Designing a minibinder for a Rieske domain protein

The target, a Rieske domain-containing protein from Alphaproteobacteria: MSEVWHSVCARDEVQAGAMLPIEIGDMHIAVYNVDDEYFATDNICTHGFALLTDGFLDGDSVECALHGGCFNIRTGKALCEPVDVDLRTFRTRLVDDRVEVCIDGA

The starting binder, 77 residues long: MYFLVKRRGRRVAVFRIPARSRAEAERKAERVREELKRLYPHREIEVRVLDPEELERFLREAARRGLRVKMVSVPIQ

A model of the two together, with the target as the first chain:
């Protein structure tokens, strides 16, 4: 049950207001840059096989391109009825200009 | 080759539709319309099927109007 930090991208690979798809093992993760703060969530929309990084990011809110579900990227909370399944979020940090994402070990 | 174009206000998403004919593409698009209506019955969402020439004209107009267009990586199944 140890925490594992993965270096996933350079900080400048995700510009302010942008998103980046990354993969860690089997996990599909979205990384977001909002005002030079970095956030991470699952990248697969809770409705199905749509990628949130293909969607629309405005401030702290991401909208799925296919189903139109909306989520707060800081908390994972579903924002748009009838979507009520929250996204899993992951902690992030900057180390030597690289974005790292924390994945809990088994 | 066909595309599904979903528009809600200024947000436009463009999906590839694997289909051998416009009729097949339209059937897939109708399933998407029904699902979106089920999920969001009060949203005004437009769904169109376009071929490549129609898409090119649409994208030029969308750029001129400043619409936010996303080319979606996962095709409609």
């Amino acid at each position: 049950m140890s925490e594992v930090w993965h270096s996933v991208c350079a900080r400048d690979e995700v510009q302010a207001g942008a998103m980046l798809p990354i993969e860690i093992g089997d996990m599909h993760i979205a990384v977001y840059n909002v005002d030079d703060e970095y956030f991470a969530t699952d990248n697969i929309c809770t409705h199905g096989f749509a990628l949130l990084t293909d969607g629309f990011l405005d401030g702290d809110s991401v909208e799925c391109a296919l189903h139109g579900g909306c989520f707060n990227i800081r908390t994972g909370k579903a924002l748009c009825e009838p979507v009520d399944v929250d996204l899993r979020t992951f902690r992030t940090r900057l180390v030597d200009d690289r974005v790292e994402v924390c994945i809990d070990g088994a | 080759m066909y595309f599904l174009v979903k528009r809600r206000g200024r947000r436009v998403a463009v999906f590839r539709i694997p289909a051998r004919s416009r009729a097949e593409a339209e059937r897939k698009a109708e399933r998407v319309r029904e699902e979106l209506k089920r999920l969001y019955p009060h949203r005004e969402i437009e769904v169109r099927v376009l071929d490549p020439e129609e898409l090119e004209r649409f994208l030029r107009e969308a750029a001129r109007r400043g619409l936010r267009v996303k080319m979606v990586s996962v095709p409609i199944q």

The target site combines a strand surface bearing aromatic F56 and acidic D58 and E63, a helical turn containing D54, and loops bearing H47, F49, L51, A65, L66, H67 and P82. All structures and binding verdicts here come from computation, not experiment. Each trial alters the working design, the best binder so far, and is compared with it.

Trial 1. What do L39G in helix 1 and R68W and K70A in strand 4 do? Result: the binder is far less likely to bind, by the model. No reliable pose emerges. L39 lay against target H47 and H67, R68 paired with target D58, and K70 covered target G55 and F56. Lost bulk and lost charge could both contribute.

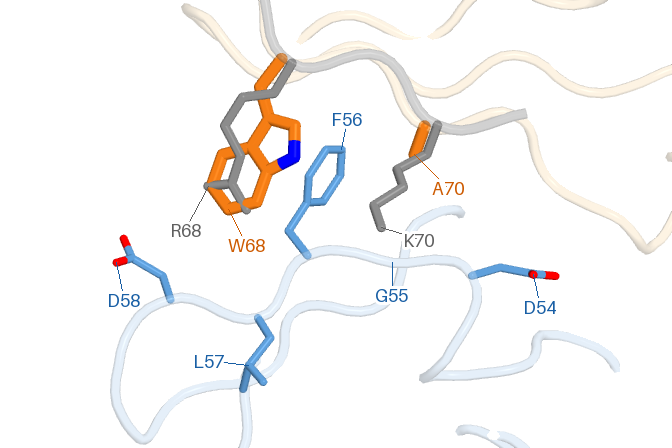
R68W and K70A near target F56 and D58, with old side chains gray, new ones orange and target residues blue. Dashes in these pictures mark polar contacts in a single prediction; some don't hold up in repeat predictions, and the text doesn't count them.

Trial 2. How does the design fare with R11V, L36M and K70T? Result: the model makes binding much less likely. It cannot place the binder confidently. R11, on strand 2, formed salt bridges with target D58 and E63, which valine cannot do. The changes also disturb L36 against target H67 and K70 against target F56.

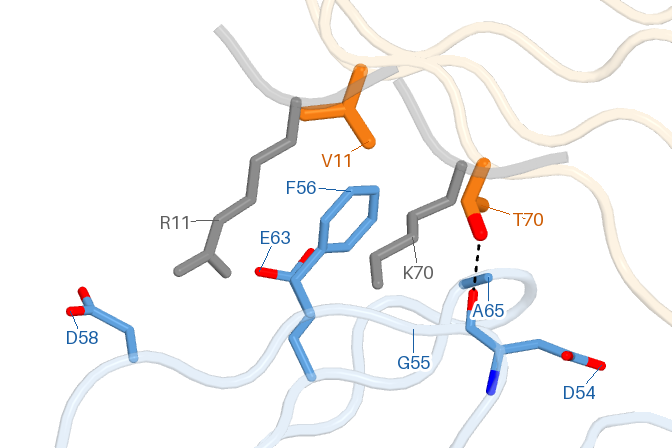
K70T and R11V near target F56, D58 and E63.

Trial 3. What follows from the loop changes R43W and S73A? Result: predicted binding is far less likely. R43 hydrogen-bonded to the target's G68 backbone and S73 to target D54, whereas their replacements only graze these partners. Losing those polar links, including serine's hydroxyl, plausibly explains the drop.

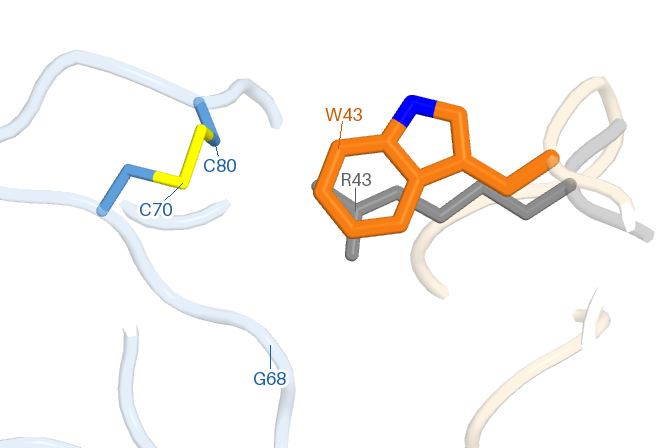
R43W near target G68 and C80.

Trial 4. What about R11L, V72R and S73E? Result: by the model, this variant is much less likely to bind. Its pose is uncertain. Leucine removes the charge facing target D58 and E63, arginine replaces a small loop residue resting on target D54, and glutamate may repel that same aspartate.

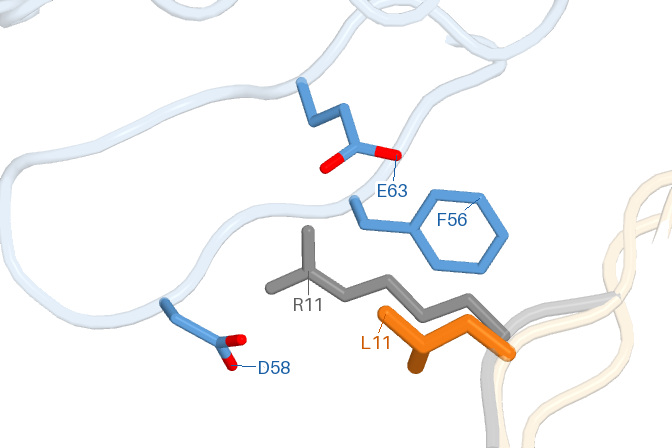
R11L, overlaid on the earlier pose, near target F56, D58 and E63.

Trial 5. How do R11G and F15Q, both in strand 2, affect the design? Result: binding becomes far less likely in the model. No dependable arrangement appears. Glycine gives up R11's salt bridges and may loosen the strand, while polar glutamine replaces a ring that rested on target A65 and L66.

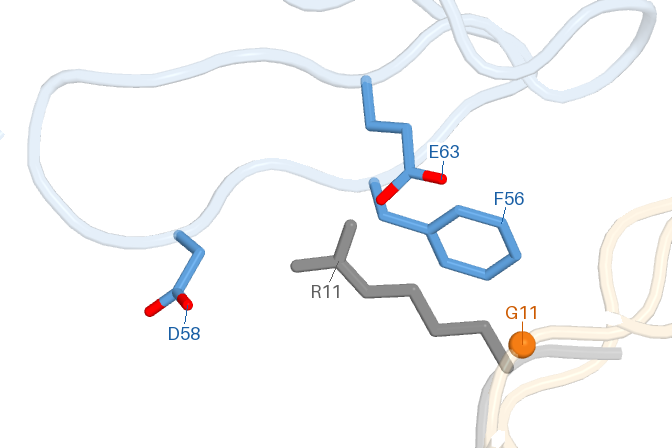
R11G near target F56, D58 and E63.

Trial 6. What happens with R11S, F15V and L39Y? Result: the model rates it much less likely to bind. Without a trustworthy pose, tyrosine's fit near target H67 cannot be judged. Serine lacks arginine's charge and reach, and valine offers target A65 and L66 less surface than phenylalanine.

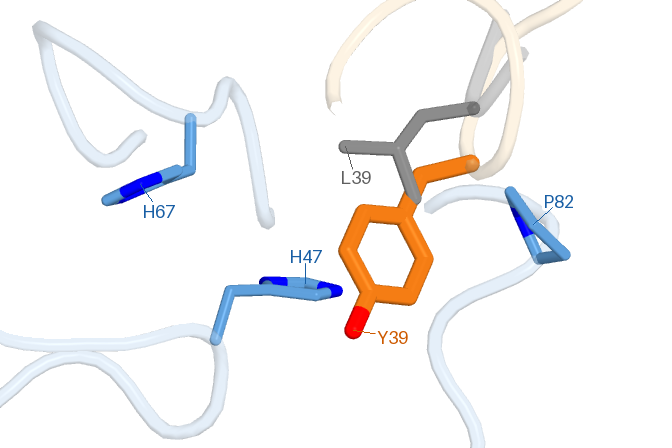
L39Y near target H47, H67 and P82.

Trial 7. Where do R8L and F15V lead? Result: the variant is less likely to bind, by the model. R8, on strand 1, paired with target E63, but leucine makes no lasting contact. V15 only brushes target L66, and binder A13's new packing on target A65 apparently does not compensate.

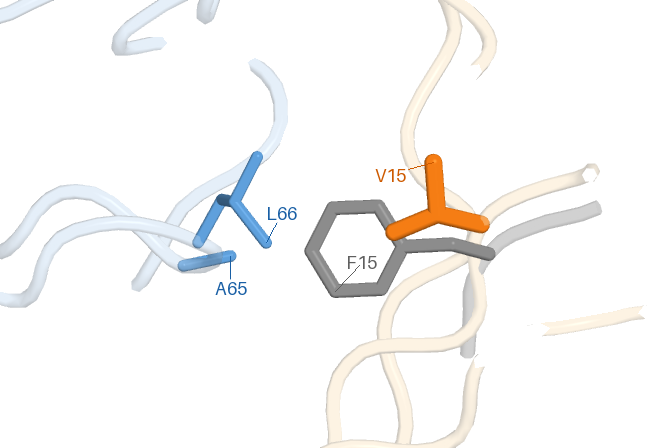
F15V near target A65 and L66.

Trial 8. What is the effect of R11K with E44R? Result: the modelled likelihood of binding is about the same, so neither is kept. Lysine preserves the packing on target F56 and the salt bridges to D58 and E63, suggesting that either long, positive side chain serves. Binder loop position 44 stays out of steady contact.

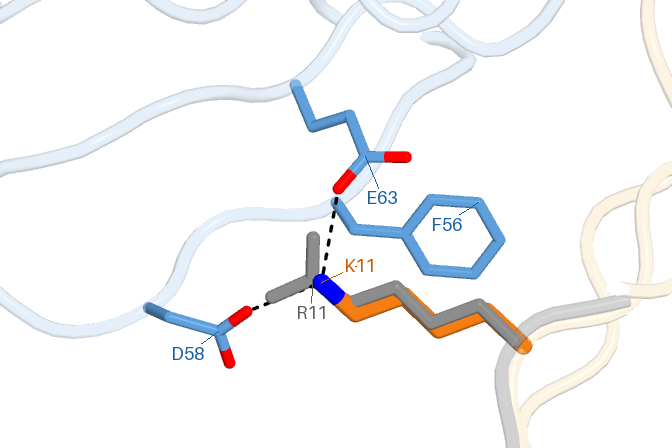
R11K near target F56, D58 and E63.

Trial 9. What comes of R11F and K70S? Result: the model finds binding far less likely. The binder has no convincing placement. Phenylalanine might pack on target F56 but cannot pair with the neighbouring acids, and serine probably falls short of the surface K70 covered.

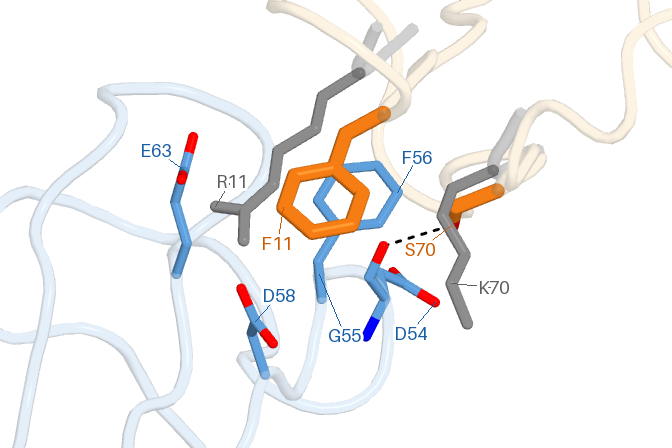
R11F and K70S near target F56, D58 and E63.

Trial 10. How about L39E and V72F? Result: this pair is much less likely to bind, the model predicts. The pose is unresolved. Glutamate puts a charge where leucine packed on target H47 and H67, and phenylalanine may crowd target D54. Either could be responsible.

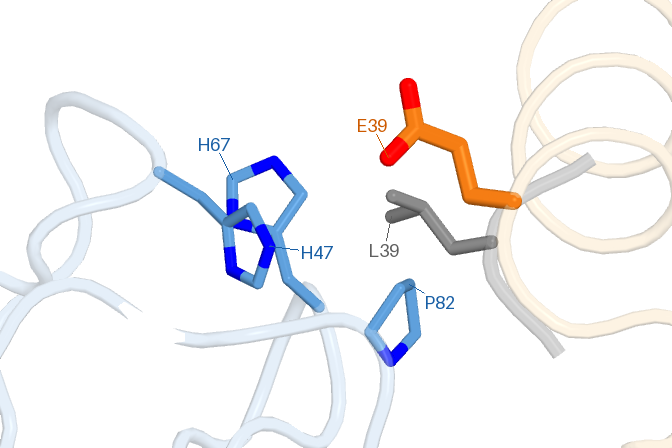
L39E, overlaid on the earlier pose, near target H47, H67 and P82.

Trial 11. What do R11K, Y40H and S73T do together? Result: the variant is more likely to bind, by the model, and becomes the working design. K11 keeps the salt bridges. In the loop after helix 1, H40 trades tyrosine's packing on target G68 and C80 through P82, and its bond to G69, for a hydrogen bond to the target's H67 backbone. T73 still bonds to target D54 and adds packing on L51, presumably through its methyl. No change is isolated, though R11K appeared neutral earlier.

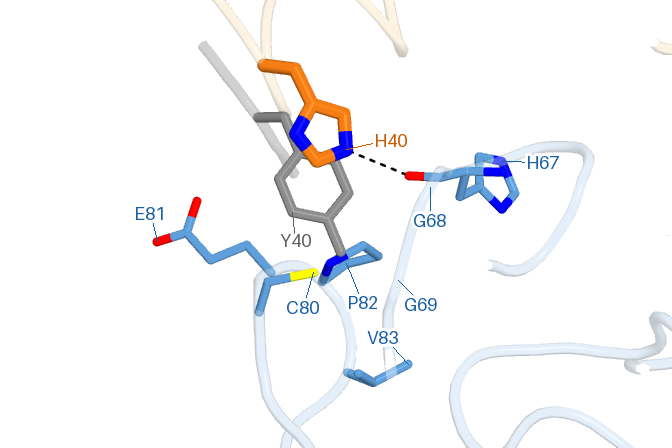
Y40H near target H67, G68, E81 and P82.

Trial 12. What happens with L39Y and K70R? Result: predicted binding is about as likely as before, and neither is kept. Y39 retains leucine's packing on target H67 and P82 and adds a hydrogen bond to H47. R70 keeps lysine's contacts and also bonds to the target's D54 backbone. Extra contacts need not bring a gain.

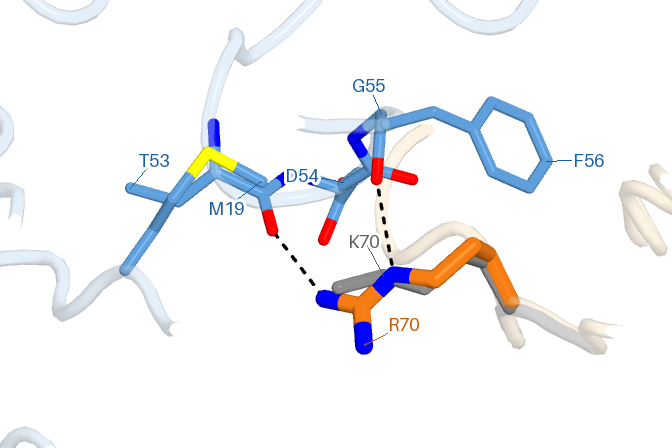
K70R near target T53, D54, G55 and F56.

Trial 13. How do V12I, F15Q and E35K fare? Result: by the model, binding is less likely. Strand position 12 remains marginal to target F56, and K35 in helix 1 adds a hydrogen bond to its packing on target H67. Q15 loses phenylalanine's hold on target A65 and L66, the likeliest cause, and binder K70 loses its bonds to the target backbone.

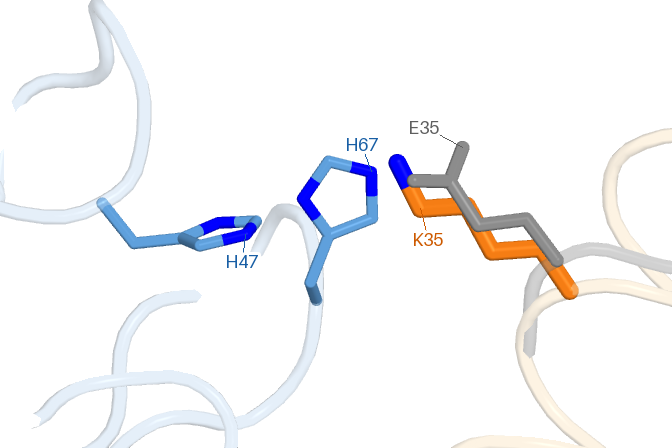
E35K near target H47 and H67.

Trial 14. What follows from L39Y with V74I? Result: the model judges it more likely to bind, making it the working design. Y39 packs on target H67 and P82, as leucine did. Loop residue V74 scarcely reached target F49, whereas the larger isoleucine settles against F49 and A50, a plausible source of the gain. Binder H40 also bonds to the target's E81 backbone, and binder R43 pairs with target E63.

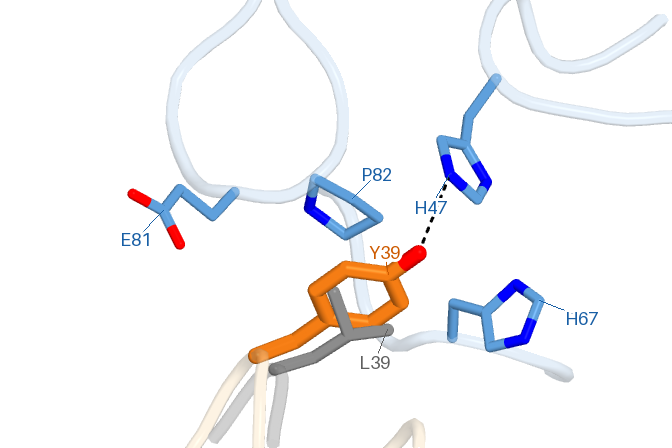
L39Y near target H67 and P82.

Trial 15. What about F15L and H40N? Result: binding is far less likely, according to the model. Leucine, though hydrophobic, only skims target L66 where phenylalanine covered A65 and L66. N40 keeps the bond to the target's H67 backbone but loses that to E81. Both losses may matter.

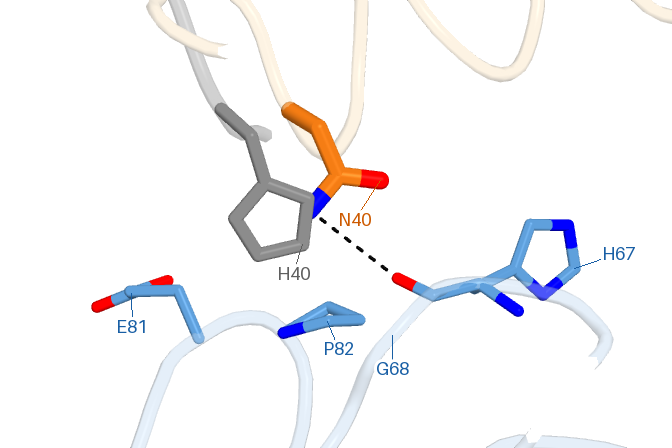
H40N near target H67 and E81.

Trial 16. Where do L36M and T73S lead? Result: the modelled chance of binding is essentially unchanged, and neither is kept. Methionine packs on target H67 from helix 1 just as leucine did. Serine loses target L51 but still bonds to D54, suggesting that the hydroxyl matters more than the methyl.

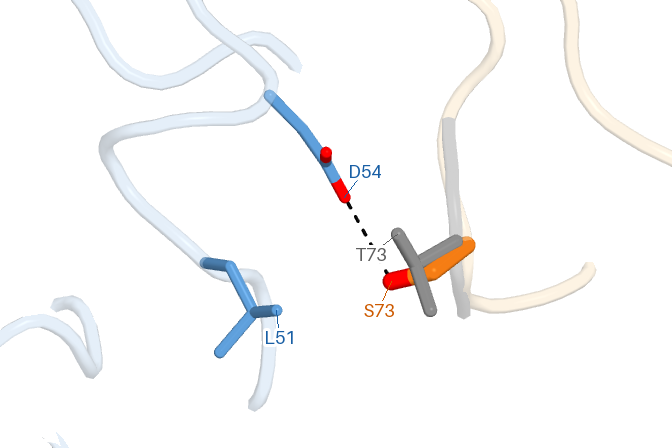
T73S near target L51 and D54.

Trial 17. What comes of R38Y, K70R and I74V? Result: the variant is less likely to bind, by the model. Helix position 38 makes no steady contact either way, and R70 again adds a bond to the target's D54 backbone. Valine loses isoleucine's packing on target F49 and A50, probably the main cost, and binder R43 lets go of target E63.

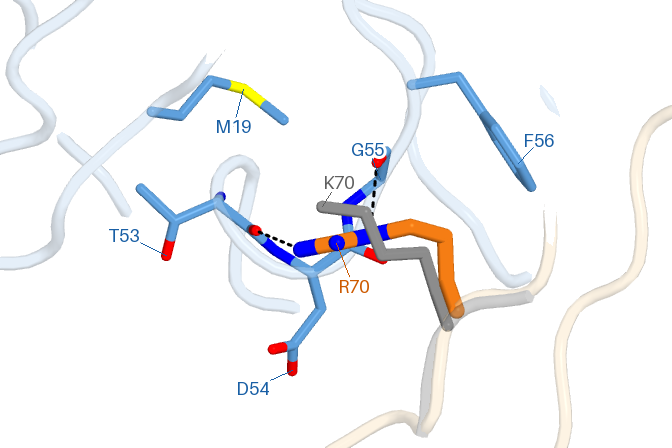
K70R near target T53, D54 and F56.

Trial 18. How does the design fare with Y2W, E34R and K70R? Result: the model finds it about equally likely to bind, so none is kept. Loop position 2 and helix position 34 have no lasting target contact before or after. R70 adds the bond to target D54 but stops packing on G55, and R43's salt bridge lapses without evident cost.

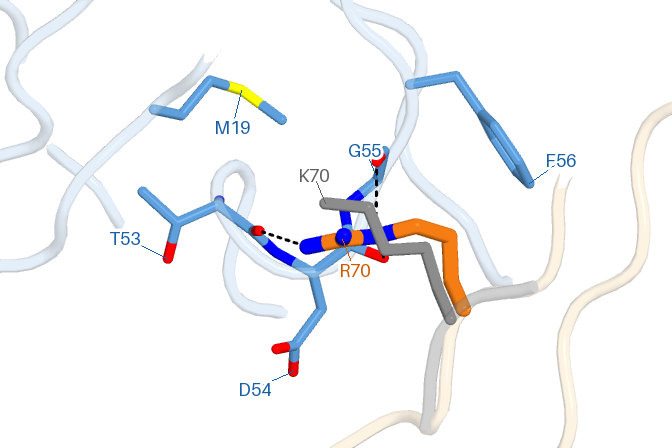
K70R near target D54, G55 and F56.

The best design comes from trial 14 and carries R11K, L39Y, Y40H, S73T and V74I. By the model, it is far more likely to bind than the starting binder, with a confidently predicted interface.

Its sequence: MYFLVKRRGRKVAVFRIPARSRAEAERKAERVREELKRYHPHREIEVRVLDPEELERFLREAARRGLRVKMVTIPIQ

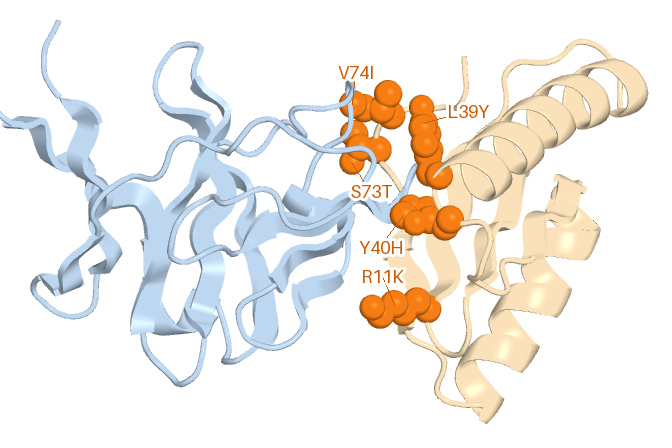
The final complex, with the target pale blue, the binder pale orange and side chains that differ from the start as orange spheres.

What does this target want? The predictions favor long, positive side chains at binder positions 8, 11 and 68, facing target D58 and E63, and lysine or arginine at 70, across target F56. They favor phenylalanine at 15 against target A65 and L66, leucine or methionine at 36 and tyrosine or leucine at 39 against target H67, and histidine at 40 bonding to the target backbone. Near the binder's end, they favor a hydroxyl at 73 for target D54 and isoleucine at 74 for target F49 and A50.

The predictions argue against uncharged residues at 11, smaller ones at 15 or 70, glycine or glutamate at 39, and bulky ones at 72. Because the changes came in groups, these preferences remain inferences, best supported at 11 and 15, where several different replacements point the same way.